# How a nanobody's contacts shape its predicted fit to a gamma-glutamylcyclotransferase

## The target and its site

The target is a gamma-glutamylcyclotransferase from an unclassified *Erythrobacter*, an enzyme of the family that releases 5-oxoproline from gamma-glutamyl compounds; the chain used here may be one domain of it. The binder is a nanobody, a single antibody domain that typically recognizes its target through three loops, CDR1 to CDR3. All structures and binding outcomes below were computed; none was measured in a laboratory.

Target sequence: MRLFLYGVLLGDIAQGAARRLADKIDDGFPAVATGRLYVVEDAEGPFPAFVPDPAAGPVRGMVHEVEPQVMATIDIFERAGEDYDRRSIPLYAPDGTAIPAGAYCWRGPVEGLERIEHGDFARWLDESGRRPYGA

Starting nanobody: QVQLQESGGGLVQAGGSLRLSCAASGTITNSNIAGWYRQAPGKEREFVATIITPDVIVYADSVKGRFTISRDNAKNTVYLQMNSLKPEDTAVYYCAVEDISNLFPEYWGQGTQVTVSS

Predicted starting complex, target first:
């Protein structure tokens, strides 16, 4: 099953429990979704909230082919059904191909959250000097 | 080192048109995502339009039907045709070009001012 990751499970970002889970996933390939990306503050560090929106700019991430057992573990890590819904969304690969994939879509409020306007959580971490959730 | 130079801004009356250009110092290909963003005083920078692929073009709802994004890869230039301009379109407009296949850093231009008088 294809899975789009845009946040703390990205291979260049993942730490702690996220790192162990990211190590069970293939290398993947870069892709973009369309939508809005926000920062959720937590005692363990910031993590992103993605809201799909076909009238918003690109959100950068990676697409992975994930085995069903690993997918179930990721769903637990992401608190699927509580904080996020995993939904099929269209993605765009570097060759211009539209590829459907699962993505964790934020269920919570976005009022008052900082928006990552360029849609790149890894870049936002670098710009802000912040450490990601999962320490 | 890729540099972006926006041009074509200026003062225009409501209902008028402007065409913005964004010249890149490096090569632009179909694997690049090209887009326009804008920032009005005291507001967040907001999405305007993006060419994700030659066949996938996305517009903010506020500009659909009035603005058209395009590019000319032979000239390394991205365009934004803005028609039926409104005072609420007043902002600094920024070009952004990104290479998804190589995960290069996103590059912003310096911006070009668009002012729409009523």
């Amino acid at each position: 099953m294809r899975l789009f990751l845009y946040g703390v499970l990205l291979g260049d970002i993942a730490q702690g429990a996220a790192r162990r889970l990211a190590d069970k996933i293939d290398d993947g390939f870069p892709a973009v979704a369309t939508g809005r990306l926000y920062v959720v503050e937590d005692a363990e560090g910031p993590f992103p909230a993605f809201v799909p929106d076909p009238a918003a700019g690109p959100v950068r991430g990676m697409v992975h082919e994930v085995e069903p057992q690993v997918m179930a573990t990721i769903d637990i890590f992401e608190r699927a059904g509580e904080d996020y819904d995993r939904r099929s969304i269209p993605l765009y690969a570097p060759d211009g191909t539209a590829i459907p994939a699962g993505a964790y879509c934020w269920r919570g409020p976005v009022e008052g959250l900082e928006r990552i306007e360029h849609g790149d959580f890894a870049r936002w971490l670098d710009e802000s000097g912040r450490r990601p959730y999962g320490a | 080192q890729v540099q972006l130079q926006e041009s074509g801004g200026g003062l225009v009356q409501a209902g008028g048109s402007l065409r913005l250009s964004c010249a890149a110092s490096g090569t632009i290909t179909n694997s690049n995502i090209a887009g326009w963003y804008r920032q009005a005083p005291g507001k967040e920078r907001e999405f305007v339009a993006t060419i994700i692929t030659p066949d996938v073009i996305v517009y903010a709802d506020s500009v659909k039907g009035r603005f058209t994004i395009s590019r000319d890869n032979a000239k390394n230039t991205v365009y934004l045709q803005m028609n039926s301009l409104k005072p609420e379109d007043t902002a600094v407009y920024y070009c952004a070009v990104e290479d998804i296949s190589n995960l290069f850093p996103e590059y912003w231009g310096q911006g070009t001012q668009v002012t729409v008088s009523s």

Residues are numbered sequentially along each chain. The target's site combined apolar and charged surfaces. P30, A31 and V32 lay near Y92, A93 and P94, with P54 to P58 alongside. Around them sat the basic residues R60 and R123 and the acidic residues D12, E117 and D120.

The starting nanobody was the first reference, the design against which each variant was compared. Its modelled placement on the target was too uncertain for its contacts to be trusted.

## CDR2 and CDR3 in the starting design

The first variant carried V58I in CDR2 and L103G in CDR3. In the presence of V58I/L103G, binding to the target was predicted to be diminished, so the reference stayed. V58I added a little apolar bulk, while L103G removed a whole side chain and probably made the loop more flexible. Neither version had a reliable placement, so the loss could not be traced to a contact or to either change alone.

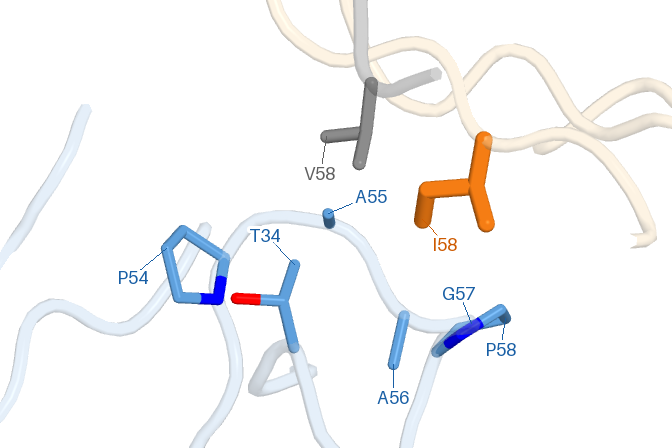
Close-up of V58I near target residues T34 and P54 to P58, with the old side chain in gray, the new one in orange and the target's residues in blue. In every panel, a dashed line is a polar contact in that particular model; the text goes by what most predictions agree on, which may be fewer bonds.

The next variant kept V58I but paired it with L103I, a swap between apolar side chains of similar size. With V58I/L103I, the complex was predicted to be less stable, and the reference was again retained. The placement remained uncertain. V58I was common to both variants, but it was never tried alone, so its share of the loss stayed open.

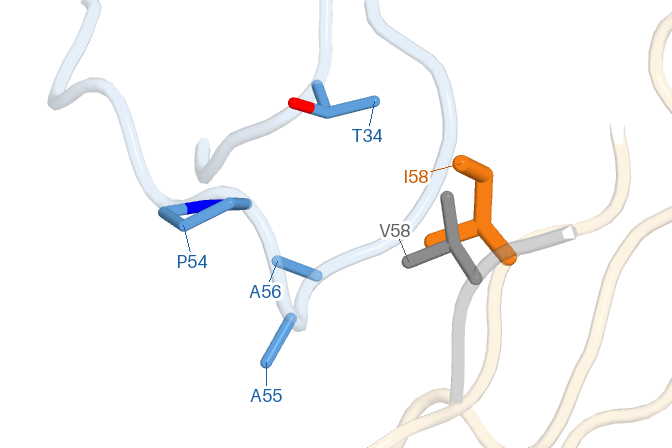
Close-up of V58I, here from the variant with L103I, near target residues T34, P54, A55 and A56.

Attention then moved to I52V in CDR2 and S101T in CDR3. In the I52V/S101T variant, recognition of the target was predicted to be poorer than in the reference, which did not change. I52V shortened an apolar side chain, and S101T added a methyl group while keeping the hydroxyl. With no dependable contacts before or after, the cause was unclear.

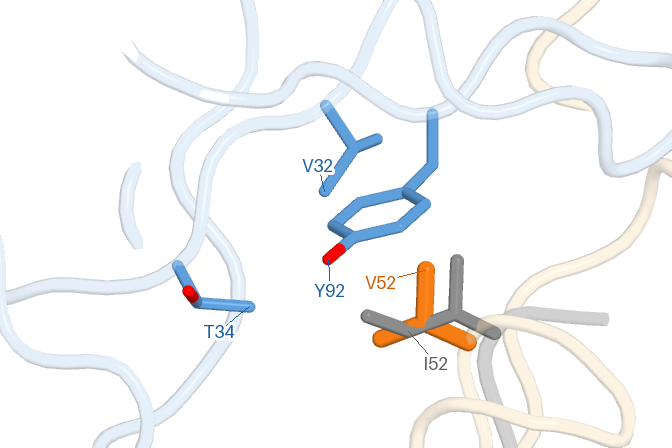
Close-up of I52V near target residues V32, T34 and Y92.

Another pair changed charge and polarity: Y59D in CDR2 and D99S in CDR3. Y59D/D99S, applied to this binder, was predicted to yield a looser binder of the target, and the reference was kept. The first change replaced an aromatic ring with an acid, and the second removed an acid. The uncertain placement did not show which mattered.

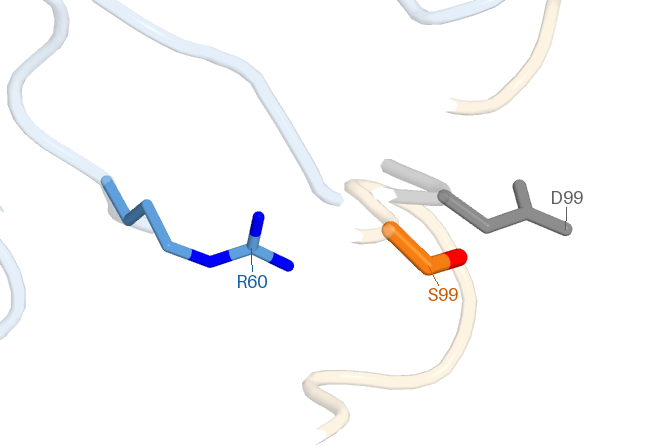
Close-up of D99S near target residue R60.

I52V then returned, this time with S101R. In the presence of I52V/S101R, binding was predicted to be diminished, and the reference stayed in place. S101R put a long, positively charged side chain where a small polar one had been. Again, no trustworthy contact explained the result.

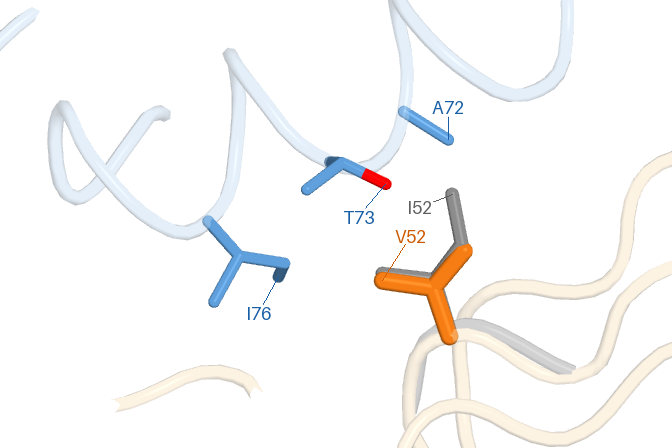
Close-up of I52V from the variant with S101R, with the old binder laid onto the new pose, near target residues A72, T73 and I76.

## CDR3 positions 100 and 106

Two CDR3 positions were changed to phenylalanine together: I100F and E106F. With I100F/E106F, the complex was predicted to be far more stable, and this variant became the reference. The modelled placement was now confident. The binder's F100 packed against target residues A31, V32, A93 and P94, while F106 packed on H118 and R123 and its backbone hydrogen-bonded to R123. The likely reason is that large aromatic rings suited these surfaces, although the pair did not show how much each ring contributed.

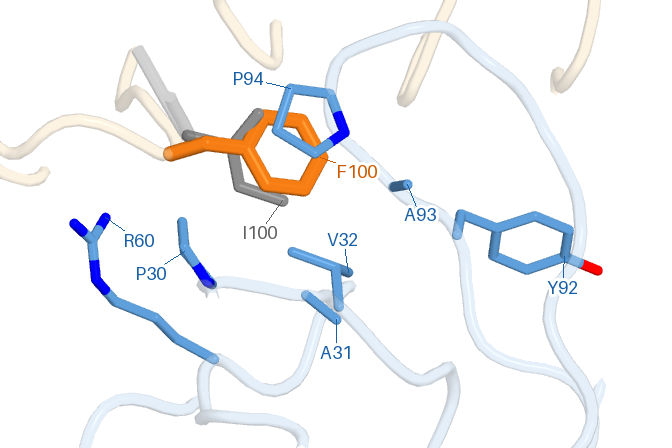
Close-up of I100F near target residues P30, A31, V32, R60, Y92, A93 and P94.

The first of those positions was then tested alone with F100V. In the F100V variant, recognition was predicted to be poorer than in the reference, so F100 was retained. V100 still packed on the target's A31, V32 and P94, reached P30, and gained a backbone hydrogen bond to R60, but it lost the contact with A93. The smaller, non-aromatic side chain probably filled this apolar surface less well, and the new hydrogen bond did not make up for it.

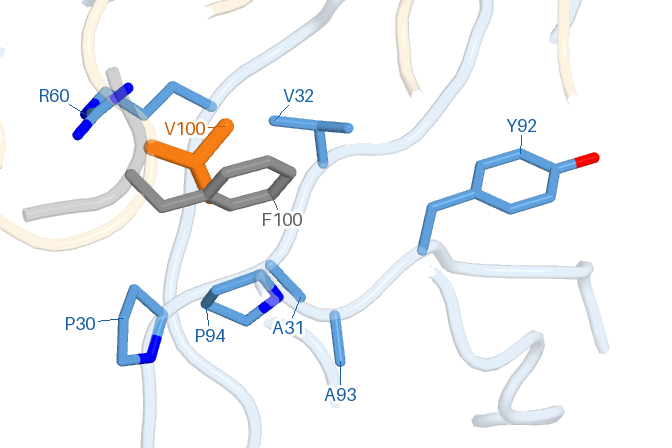
Close-up of F100V near target residues P30, A31, V32, R60, Y92, A93 and P94.

F106T tested the other position. F106T, applied to this binder, was predicted to yield a looser binder of the target, and F106 stayed. T106 still packed on the target's R123 but lost both the contact with H118 and the backbone hydrogen bond to R123. Threonine was probably too small to cover the same surface. The binder's E44 also came close to the target's E117, a pairing of like charges.

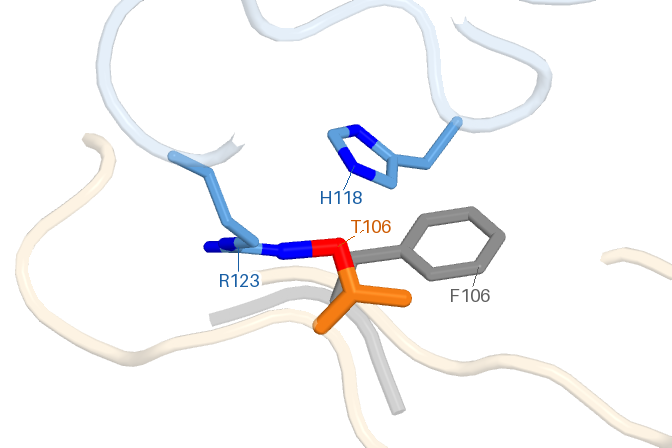
Close-up of F106T near target residues H118 and R123.

## CDR2 and its neighbors in CDR3

V56M in CDR2 exchanged a compact apolar side chain for a longer, more flexible one. In the presence of V56M, binding was predicted to be diminished, so V56 remained in the reference. Both side chains packed on the target's Y92, and the listed contacts therefore did not explain the loss.

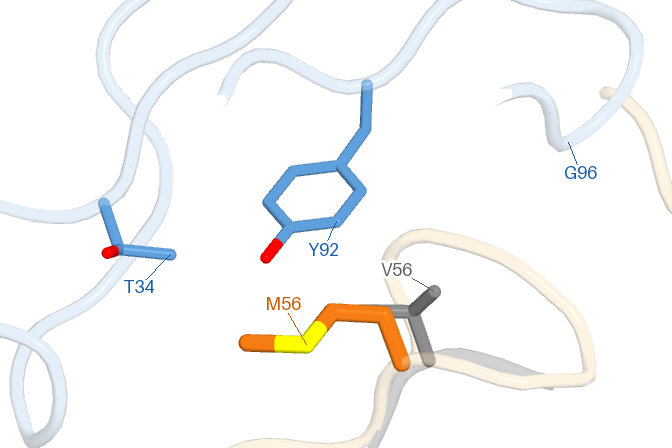
Close-up of V56M near target residues T34, Y92 and G96.

The following variant joined I52W in CDR2 to P105Q in CDR3. With I52W/P105Q, the complex was predicted to be far less stable, and the reference was unchanged. In the reference, I52 packed on the target's V32 and Y92, and P105 made only a marginal contact with R123. In the variant, the confident placement was gone. The much larger tryptophan may not have fitted where isoleucine had, but P105Q could also have contributed.

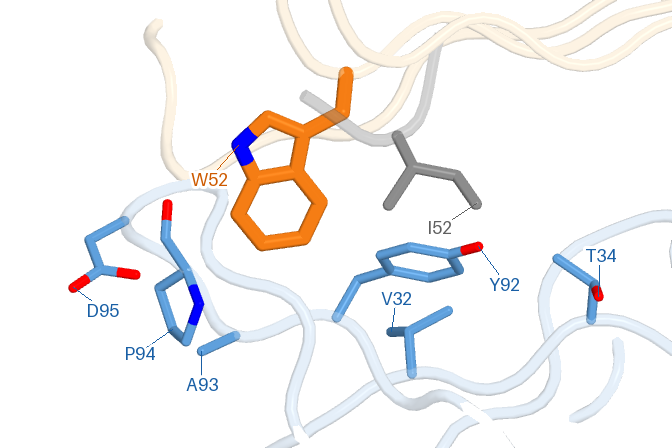
Close-up of I52W, laid onto the earlier design's pose, near target residues V32, T34, Y92, A93, P94 and D95.

T50S in CDR2 was next combined with D99S, a change seen earlier beside Y59D. In the T50S/D99S variant, recognition was predicted to be improved over the reference, and the variant took its place. T50 had packed on the target's P58, whereas S50 only grazed it, and I52 lost its contact with Y92. At position 99, the aspartate had made no steady contact, but the serine's backbone hydrogen-bonded to the target's R60. That new bond may have helped, though the gain could not be divided between the two changes.

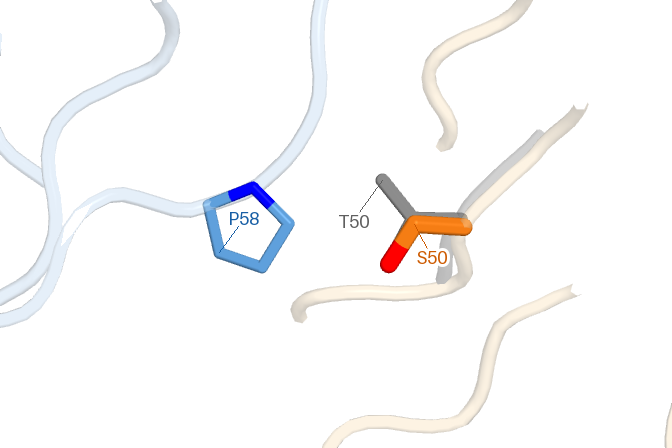
Close-up of T50S near target residue P58.

S50L then placed a larger, apolar side chain at the same CDR2 position. S50L, applied to this binder, was predicted to yield a much looser binder of the target, so S50 was kept. L50 packed on the target's P58, and I52 regained Y92, yet the binder's R45 lost its contact with E117. Leucine's bulk may have disturbed the surrounding fit, because the added apolar contacts brought no predicted benefit.

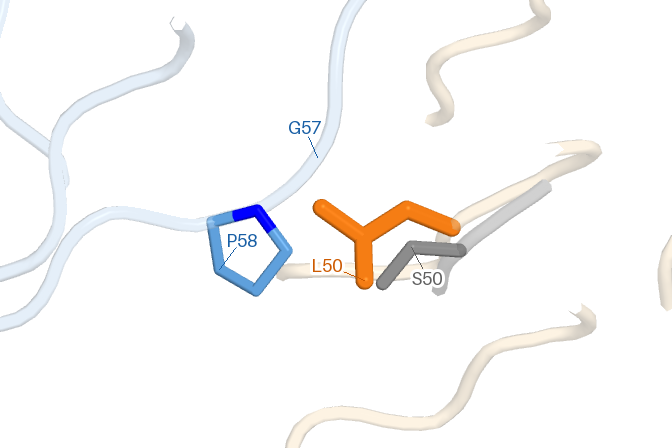
Close-up of S50L near target residues G57 and P58.

## CDR3 positions 98 and 103

E98Y replaced an acid in CDR3 with an aromatic side chain. In the presence of E98Y, binding was predicted to be diminished, and E98 stayed. The glutamate had formed a salt bridge with the target's R60; the tyrosine packed on P58 instead, while I52 regained Y92. Losing the attraction between opposite charges probably cost more than the new packing returned.

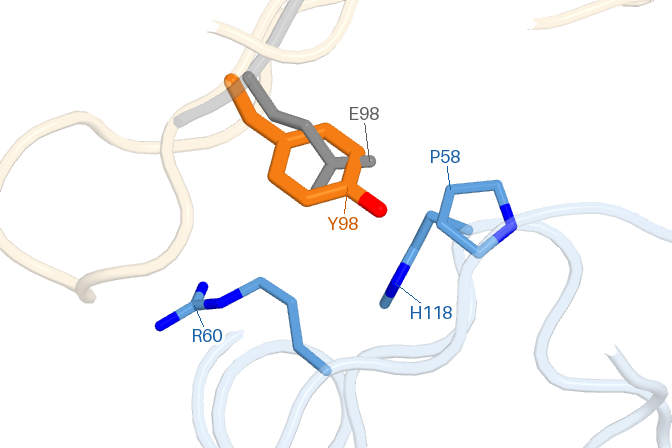
Close-up of E98Y near target residues P58, R60 and H118.

L103R introduced a positive charge at a CDR3 position whose leucine had made no steady target contact. With L103R, the complex was predicted to be more stable, and this variant became the reference. R103 formed salt bridges with the target's D12 and D120, packed on R60, D120 and A122, and made a backbone hydrogen bond to R123. Its positive charge probably suited the two target acids. Elsewhere, E98 gained a salt bridge with R123, F104 packed on R123, and V56 packed on G96, while F100 lost its contact with P30.

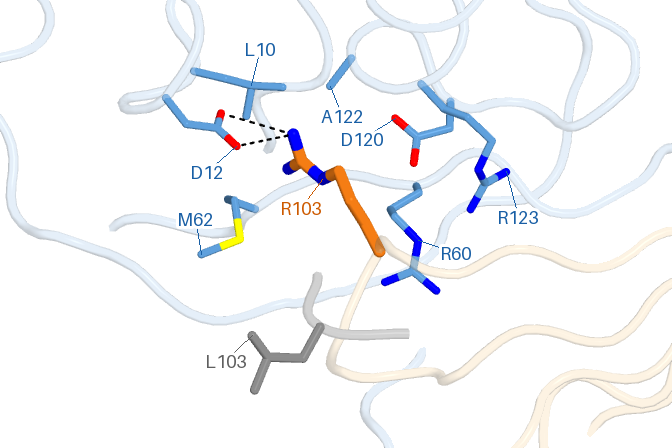
Close-up of L103R, with the old binder laid onto the new pose, near target residues L10, D12, R60, M62, D120, A122 and R123.

## CDR1, CDR2 and position 100 again

T29D in CDR1 came together with D55T in CDR2. In the T29D/D55T variant, recognition was predicted to be improved over the reference, which it replaced. Position 29 had no steady target contact before or after. D55 had lightly touched the target's D95, and T55 lightly touched G96 instead. Removing an acid from beside another acid may have eased repulsion, but the paired result did not isolate that effect. R103 also gained packing on the target's R123.

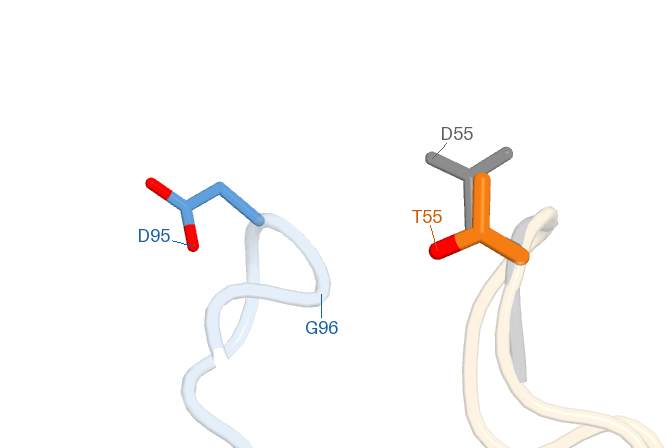
Close-up of D55T near target residues D95 and G96.

S50W in CDR2 and F100L in CDR3 formed another pair. S50W/F100L, applied to this binder, was predicted to yield a much looser binder of the target, and the reference held. W50 packed on the target's V32, G57 and P58, and its side chain hydrogen-bonded to the backbone of A56. L100 kept V32 and P94 but lost A31, A93 and the backbone hydrogen bond to R60. E98 also lost its salt bridge with R123 and lay near D120, a like charge. Loss of the aromatic ring at position 100 may have contributed, though S50W changed at the same time.

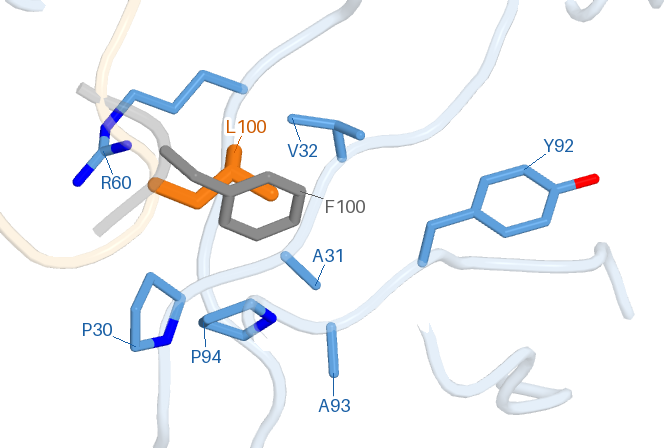
Close-up of F100L near target residues P30, A31, V32, R60, Y92, A93 and P94.

## The complete interface

The best design overall was the T29D/D55T variant, which also carried T50S, D99S, I100F, L103R and E106F. It was predicted to bind far better than the starting nanobody, with a confident placement.

Final nanobody: QVQLQESGGGLVQAGGSLRLSCAASGTIDNSNIAGWYRQAPGKEREFVASIITPTVIVYADSVKGRFTISRDNAKNTVYLQMNSLKPEDTAVYYCAVESFSNRFPFYWGQGTQVTVSS

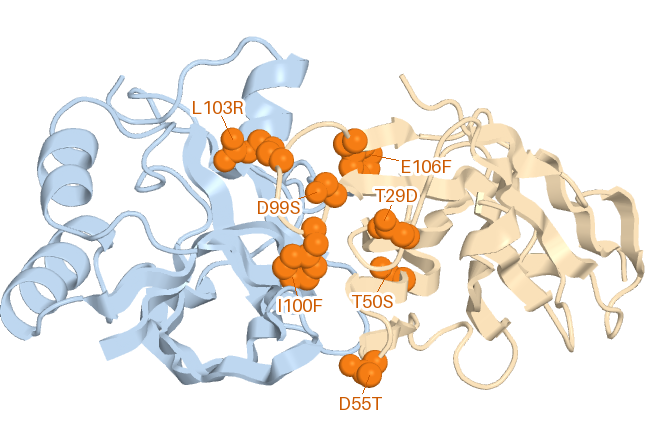
The whole final complex, with the target in pale blue, the binder in pale orange, and the side chains that differ from the start shown as orange spheres.

## What this target wants from a binder

The predictions favored a CDR3 that combined aromatic packing with well-placed charge. At position 100, phenylalanine suited the apolar surface around A31, V32, A93 and P94; valine alone fared worse, as did leucine when paired with S50W. At position 106, phenylalanine was favored over threonine against H118 and R123.

Charge mattered nearby. An acid at position 98 could pair with the target's R60 and R123, and tyrosine did not replace it. Arginine at position 103 could reach D12 and D120, which uncharged side chains cannot pair with in the same way.

CDR2 called for restraint. Serine was the favored residue at position 50: leucine fared much worse despite packing on P58, and tryptophan did so alongside F100L. Isoleucine at position 52 and valine at positions 56 and 58 were also retained, but the evidence at 52 and 58 came only from paired changes.

Some lessons remain tentative. D99S accompanied a loss in one pairing and a gain in another, and the separate effects of T29D and D55T are unknown. Overall, the predictions favor keeping the two aromatic contacts and the opposite-charge pairs, and avoiding extra bulk at position 50, even when it appears to add contacts.